# Mutating a nanobody against pyrrolidone-carboxylate peptidase 1

The target is pyrrolidone-carboxylate peptidase 1 from Saccharolobus solfataricus.

Target sequence: MTVLLFGFEPFLEYKENPSQLIVEALNRSTILKEEVKGVILPVEYKKIEDVIVTKIRETKPILTLGIGLAPGRAKITPEKIAINYRYSREGDNAGKKYRGEKIDPLGQDGIFTNIPVEDLVDLLNENGIPAELSLSAGSYLCNNAMYIIIREARKYNSLGGFIHVPLHESYAARIQRSIPSMSLDTMIRGIKLSIEFILTNKNKKENLTLS

Starting nanobody, numbered sequentially along the chain: QVQLVESGGGLVQAGGSLRLSCAASGLTLSTYAIAWFRRAPGKEREFVAAISRGGGSTYYADSVKGRFTISRDHAKNTVSLQMNSLRPEDTAVYYCAAALYPKNRLSSSAEYYFYWGQGTRVTVSA

All structures and outcomes here are computational predictions, with no experimental check behind them.

## Variant 1: R to V at position 53 and L to M at position 100

The nanobody's R53 in CDR2 becomes valine, and L100 in CDR3 becomes methionine. The starting design cannot be placed reliably on the target, so neither has assignable contacts. Predicted affinity falls, and the start remains the parent sequence.

The variant's placement is also uncertain, leaving no structural explanation and no way to separate the two mutations.

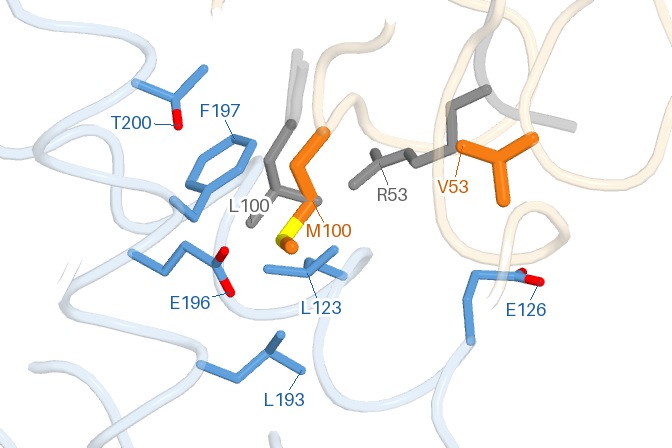
R to V at position 53 and L to M at position 100, with old side chains gray, new ones orange, and target residues including L123, E126 and F197 blue. Dashes in these pictures mark polar contacts in a single prediction; the text follows the consensus of the predictions, so the two can differ.

## Variant 2: Y to S at position 59

Y59 in CDR2, likewise without defined contacts, becomes serine. Predicted binding is reduced, so tyrosine stays.

No dependable binding mode emerges. Serine offers much less packing surface than an aromatic ring, but that is only a guess at the cause.

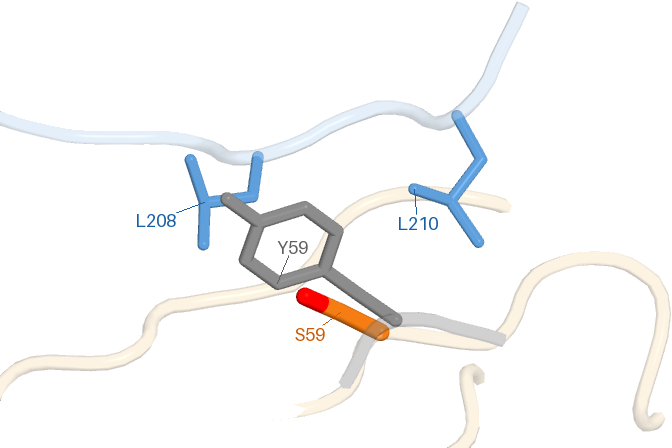
Y to S at position 59, shown with the target's L208 and L210.

## Variant 3: S to V at position 107

S107 in CDR3, which has no assignable partner either, becomes valine. Predicted affinity rises sharply, and this variant becomes the parent sequence.

The nanobody now adopts a defined pose, in which V107 only grazes the target's E206 and L208. Such light contact does not explain so large a gain. Valine is branched close to the backbone and restricts its movement, so it may help hold CDR3 in a shape that fits.

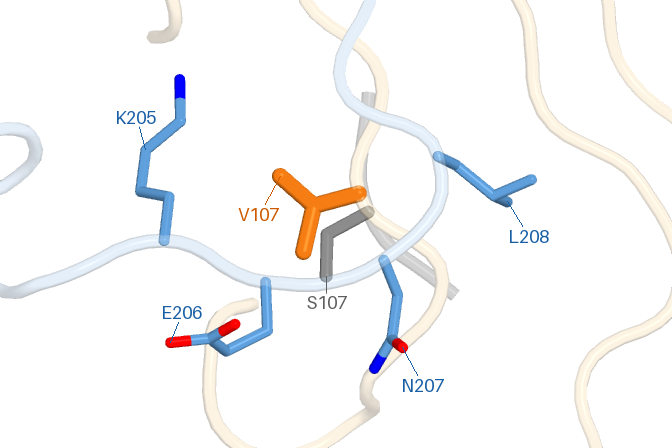
S to V at position 107, with target residues K205, E206, N207 and L208.

## Variant 4: Y to F at position 101

Y101 in CDR3 rests against T200, on a target helix, and changing it to phenylalanine removes only its hydroxyl. Predicted binding is improved, and F101 joins V107 in the parent sequence.

The ring still lies against T200. Tyrosine showed no hydrogen bond to the target, so the mutation may spare the cost of drawing a polar group out of water without giving it a partner.

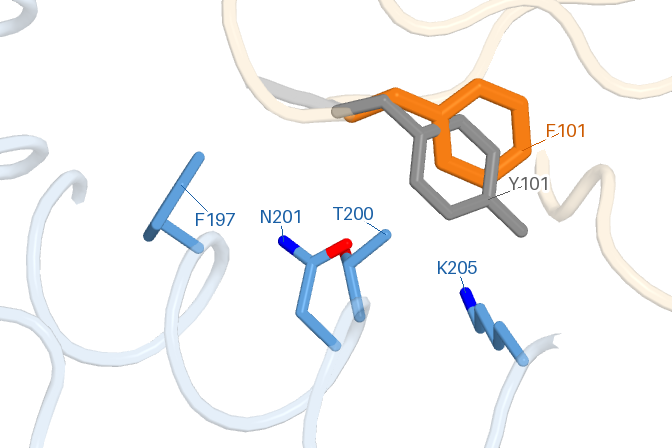
Y to F at position 101, with the target's F197, T200, N201 and K205.

## Variant 5: L to K at position 100

Lysine replaces the binder's L100, which nestles among the target's L123, L193, E196 and F197 and makes a backbone hydrogen bond to N201. Predicted affinity is much lower, and the parent sequence keeps leucine.

The complex no longer has a reliable pose. Although the target's E196 might seem a partner for lysine, the other side chains around leucine are hydrophobic. Burying a charge among them probably costs more than a salt bridge could repay.

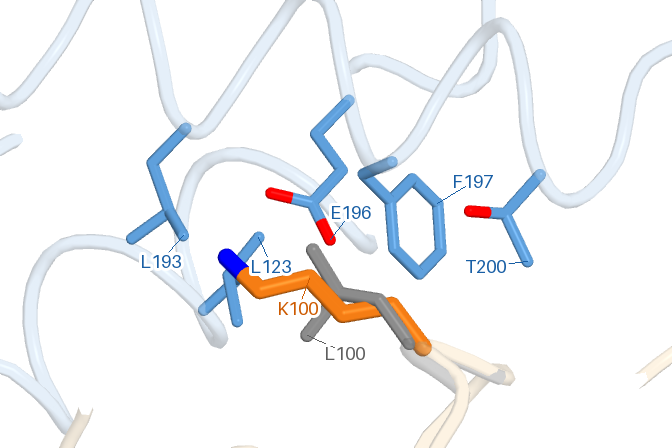
L to K at position 100, with the variant overlaid on the parent's pose beside target residues L123, L193, E196 and F197.

## Variant 6: F to W at position 101

The binder's F101, which contacts the target's T200, is enlarged to tryptophan. Predicted affinity falls steeply, so F101 is retained.

W101 still meets T200, but the binder's R53 loses its packing against the target's L123. The double ring may shift the nanobody enough to disturb CDR2. Of the three aromatics compared here, the smallest and least polar fares best.

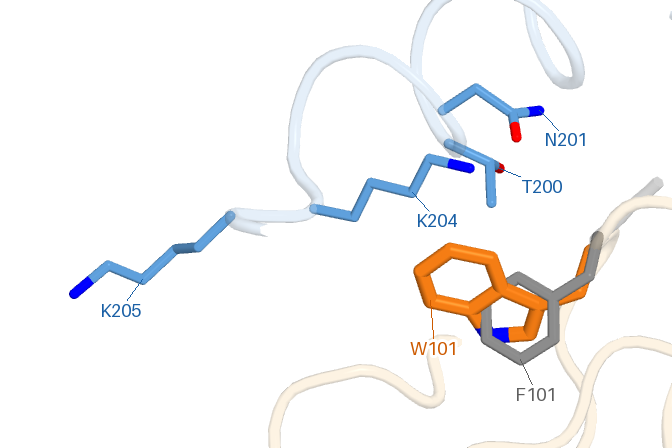
F to W at position 101, with the target's T200, N201, K204 and K205.

## Variant 7: Y to G at position 32

Y32 in CDR1 lies against the target's E196 and hydrogen bonds to it. With glycine in its place, predicted binding is greatly reduced, and the mutation is dropped.

The nanobody cannot be positioned with confidence. Glycine removes both the ring and the hydroxyl, and its flexibility may also loosen CDR1.

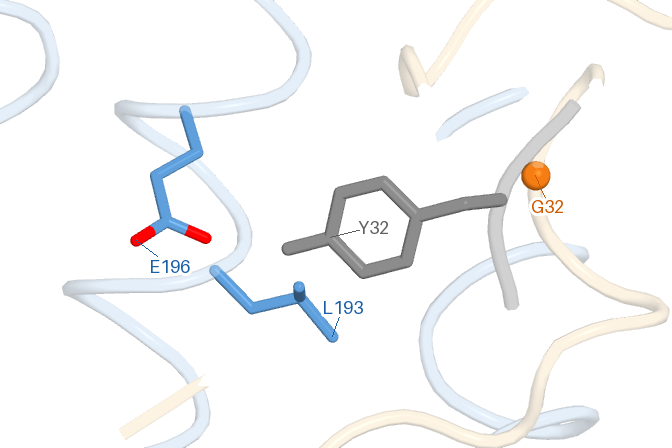
Y to G at position 32, with target residues L193 and E196.

## Variant 8: Y to R at position 112 and F to Y at position 114

In CDR3, Y112 becomes arginine and F114 becomes tyrosine. Y112 has no consistent contact with the target, while F114 sits against the target's L32 and T200. Predicted affinity is higher, and both mutations pass into the parent sequence.

R112 hydrogen bonds to the backbone of T200, and Y114 preserves the packing on L32 and T200. Carbonyls near the end of a helix are often free to accept a bond from a long donor such as arginine. That is a plausible source of the gain, although neither mutation is tested alone.

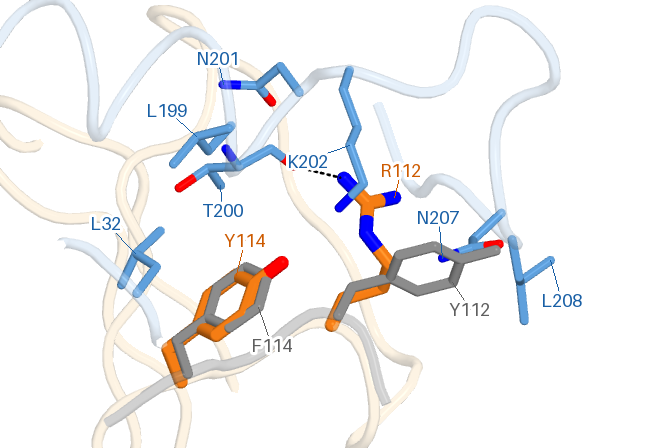
Y to R at position 112 and F to Y at position 114, with target residues including L32, L199, T200 and N201.

## Variant 9: L to D at position 106 and V to L at position 107

Aspartate replaces the binder's L106, which leans on L210 in a target loop. Leucine replaces V107, which just brushes the target's L208. The pair lowers predicted affinity by a wide margin, and neither is kept.

No trustworthy pose remains. Aspartate is a poor match for a leucine surface, and leucine at 107 may lack valine's proposed effect on loop shape. Either or both could be responsible.

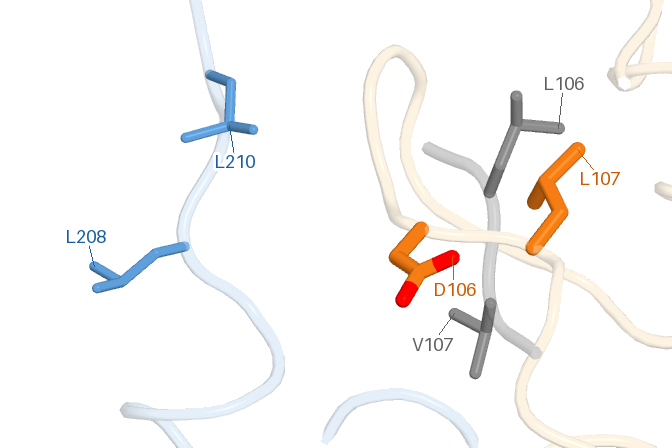
L to D at position 106 and V to L at position 107, with the target's L208 and L210.

## Variant 10: R to Y at position 53 and P to Y at position 102

The binder's R53 and P102 both become tyrosine. R53 lies along the target's L123 and forms a salt bridge with E126, while P102 in CDR3 fits against the target's F197 and N201. Predicted affinity falls heavily, leaving the parent sequence as it is.

The binding mode becomes uncertain. Tyrosine cannot supply arginine's charge, and at 102 it adds bulk while removing proline's backbone constraint. This variant cannot show which matters more.

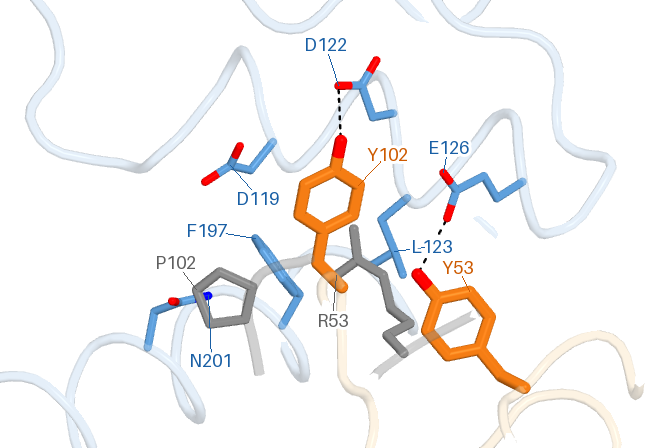
R to Y at position 53 and P to Y at position 102, with target residues including L123, E126, F197 and N201.

## Variant 11: T to V at position 31 and R to Q at position 112

T31 in CDR1, hydrogen bonded to the target's N127, becomes valine. The binder's R112, bonded to the target backbone at T200, becomes glutamine. Predicted binding is strongly reduced, and both original residues stay.

V31 now contacts the target's E196 and F197, while Q112 finds no lasting partner. Valine has no hydroxyl, and glutamine is shorter than arginine and uncharged. The new packing apparently fails to make up for two lost hydrogen bonds, though each mutation's share is unknown.

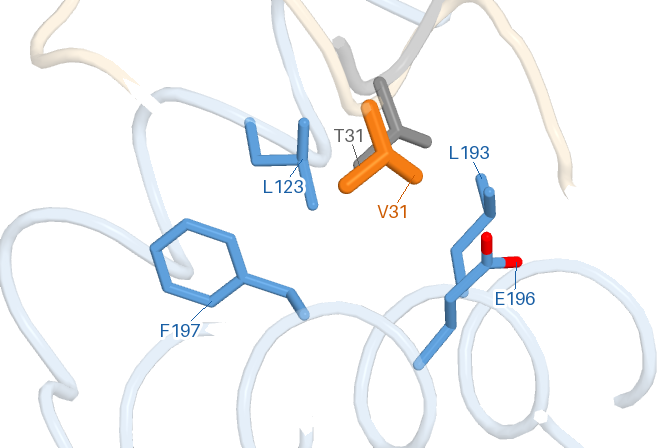
T to V at position 31, with the parent binder overlaid on the new pose beside the target's L123, L193, E196 and F197.

## Variant 12: P to D at position 102

The binder's P102, seated against the target's F197 and N201, becomes aspartate. The result is a far lower predicted affinity, so proline is kept.

This single mutation is enough to leave the pose unresolved. Proline probably both shapes CDR3 and presents a compact nonpolar face to F197, a combination that neither aspartate nor tyrosine offers.

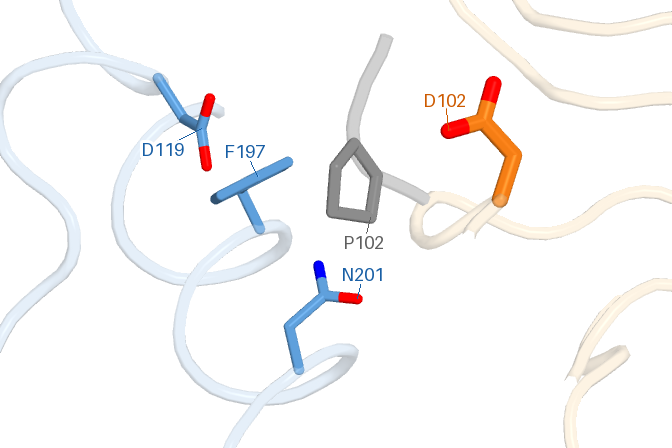
P to D at position 102, with the variant overlaid on the parent's pose beside target residues D119, F197 and N201.

## Variant 13: Y to F at position 32

Phenylalanine replaces the binder's Y32, which both packs and hydrogen bonds with the target's E196. Predicted affinity is lower, and the parent sequence retains tyrosine.

F32 makes only glancing contact with E196, and the neighboring T31 loses its bond to the target's N127. The hydroxyl seems to anchor this stretch of CDR1. The setback is milder than glycine's was, suggesting that the ring contributes too.

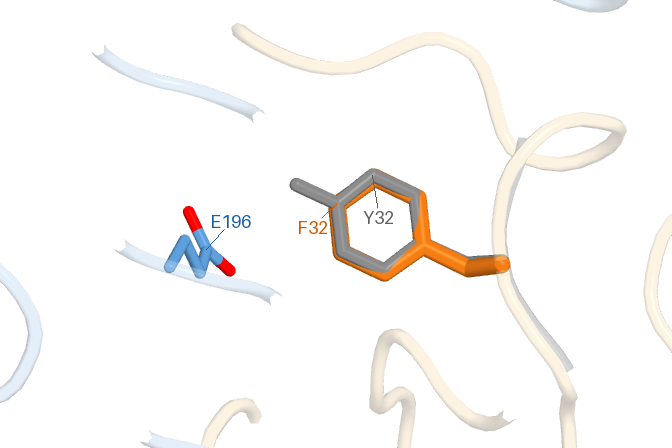
Y to F at position 32, with the target's E196.

## Variant 14: R to L at position 53

The binder's R53, which touches the target's L123 and pairs with E126, becomes leucine. Predicted binding is markedly reduced, and arginine stays.

The variant has no well-defined placement. Leucine could in principle pack against L123, but it cannot form the salt bridge. Arginine's charge and reach probably both count, consistent with the paired mutations that put valine or tyrosine here.

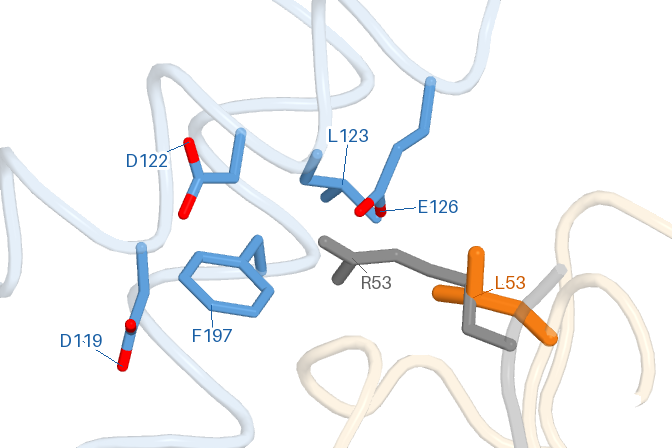
R to L at position 53, with target residues including D119, D122, L123 and E126.

## Variant 15: L to F at position 106

The binder's L106, in contact with the target's L210, becomes phenylalanine. Predicted binding is essentially unchanged, and the parent sequence keeps leucine.

F106 rests on the adjacent T209 instead. This target loop appears to accommodate either hydrophobic side chain, exchanging one contact for another of similar value.

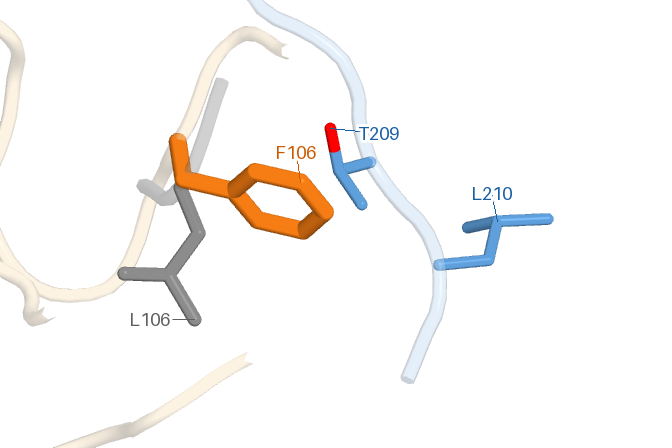
L to F at position 106, with the target's T209 and L210.

## The resulting design

The best design is variant 8. It carries Y to F at position 101, S to V at position 107, Y to R at position 112 and F to Y at position 114, all in CDR3. Its predicted affinity is far higher than the start's, although confidence in the modelled interface is only moderate.

Final sequence: QVQLVESGGGLVQAGGSLRLSCAASGLTLSTYAIAWFRRAPGKEREFVAAISRGGGSTYYADSVKGRFTISRDHAKNTVSLQMNSLRPEDTAVYYCAAALFPKNRLVSSAERYYYWGQGTRVTVSA

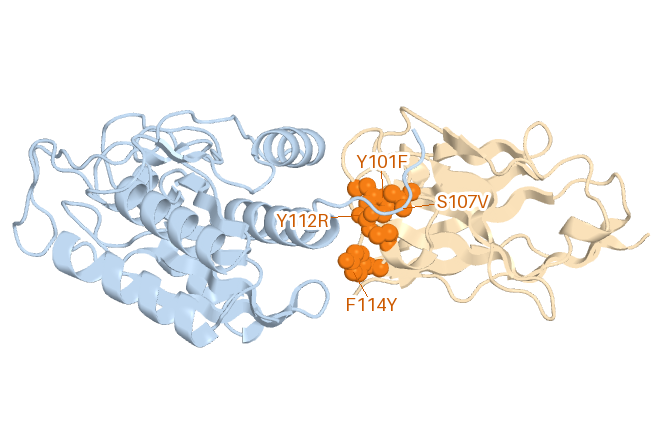
The whole final complex, with the target pale blue, the binder pale orange and side chains that differ from the start as orange spheres.

## What this target wants from a binder

The predictions favor a nonpolar CDR3 core against the target's helices: leucine at 100 against L123, E196 and F197, phenylalanine at 101 against T200, and proline at 102 against F197 and N201.

Around that core, they favor matched polar groups. The binder's R53 pairs with the target's E126, and its Y32 hydrogen bonds to E196. Bonds from binder T31 to target N127 and from binder R112 to the T200 backbone also look useful, as may Y114, but that evidence comes from paired mutations. The binder's K103 and Y115 add untested contacts to E126 and E196, respectively.

Near the target's C-terminal loop, valine at binder position 107 is strongly preferred to serine despite making little contact, and position 106 accepts leucine or phenylalanine. The binder's F47, Y59 and S108 also gather around the target's L210.

The predictions argue against lysine at 100, aspartate at 102, tryptophan at 101, serine at 59, and removing the charge at 53. Each tyrosine hydroxyl deserves its own judgment: predicted affinity rises when the one at 101, which has no target partner, is removed, and falls when the bonded one at 32 is lost.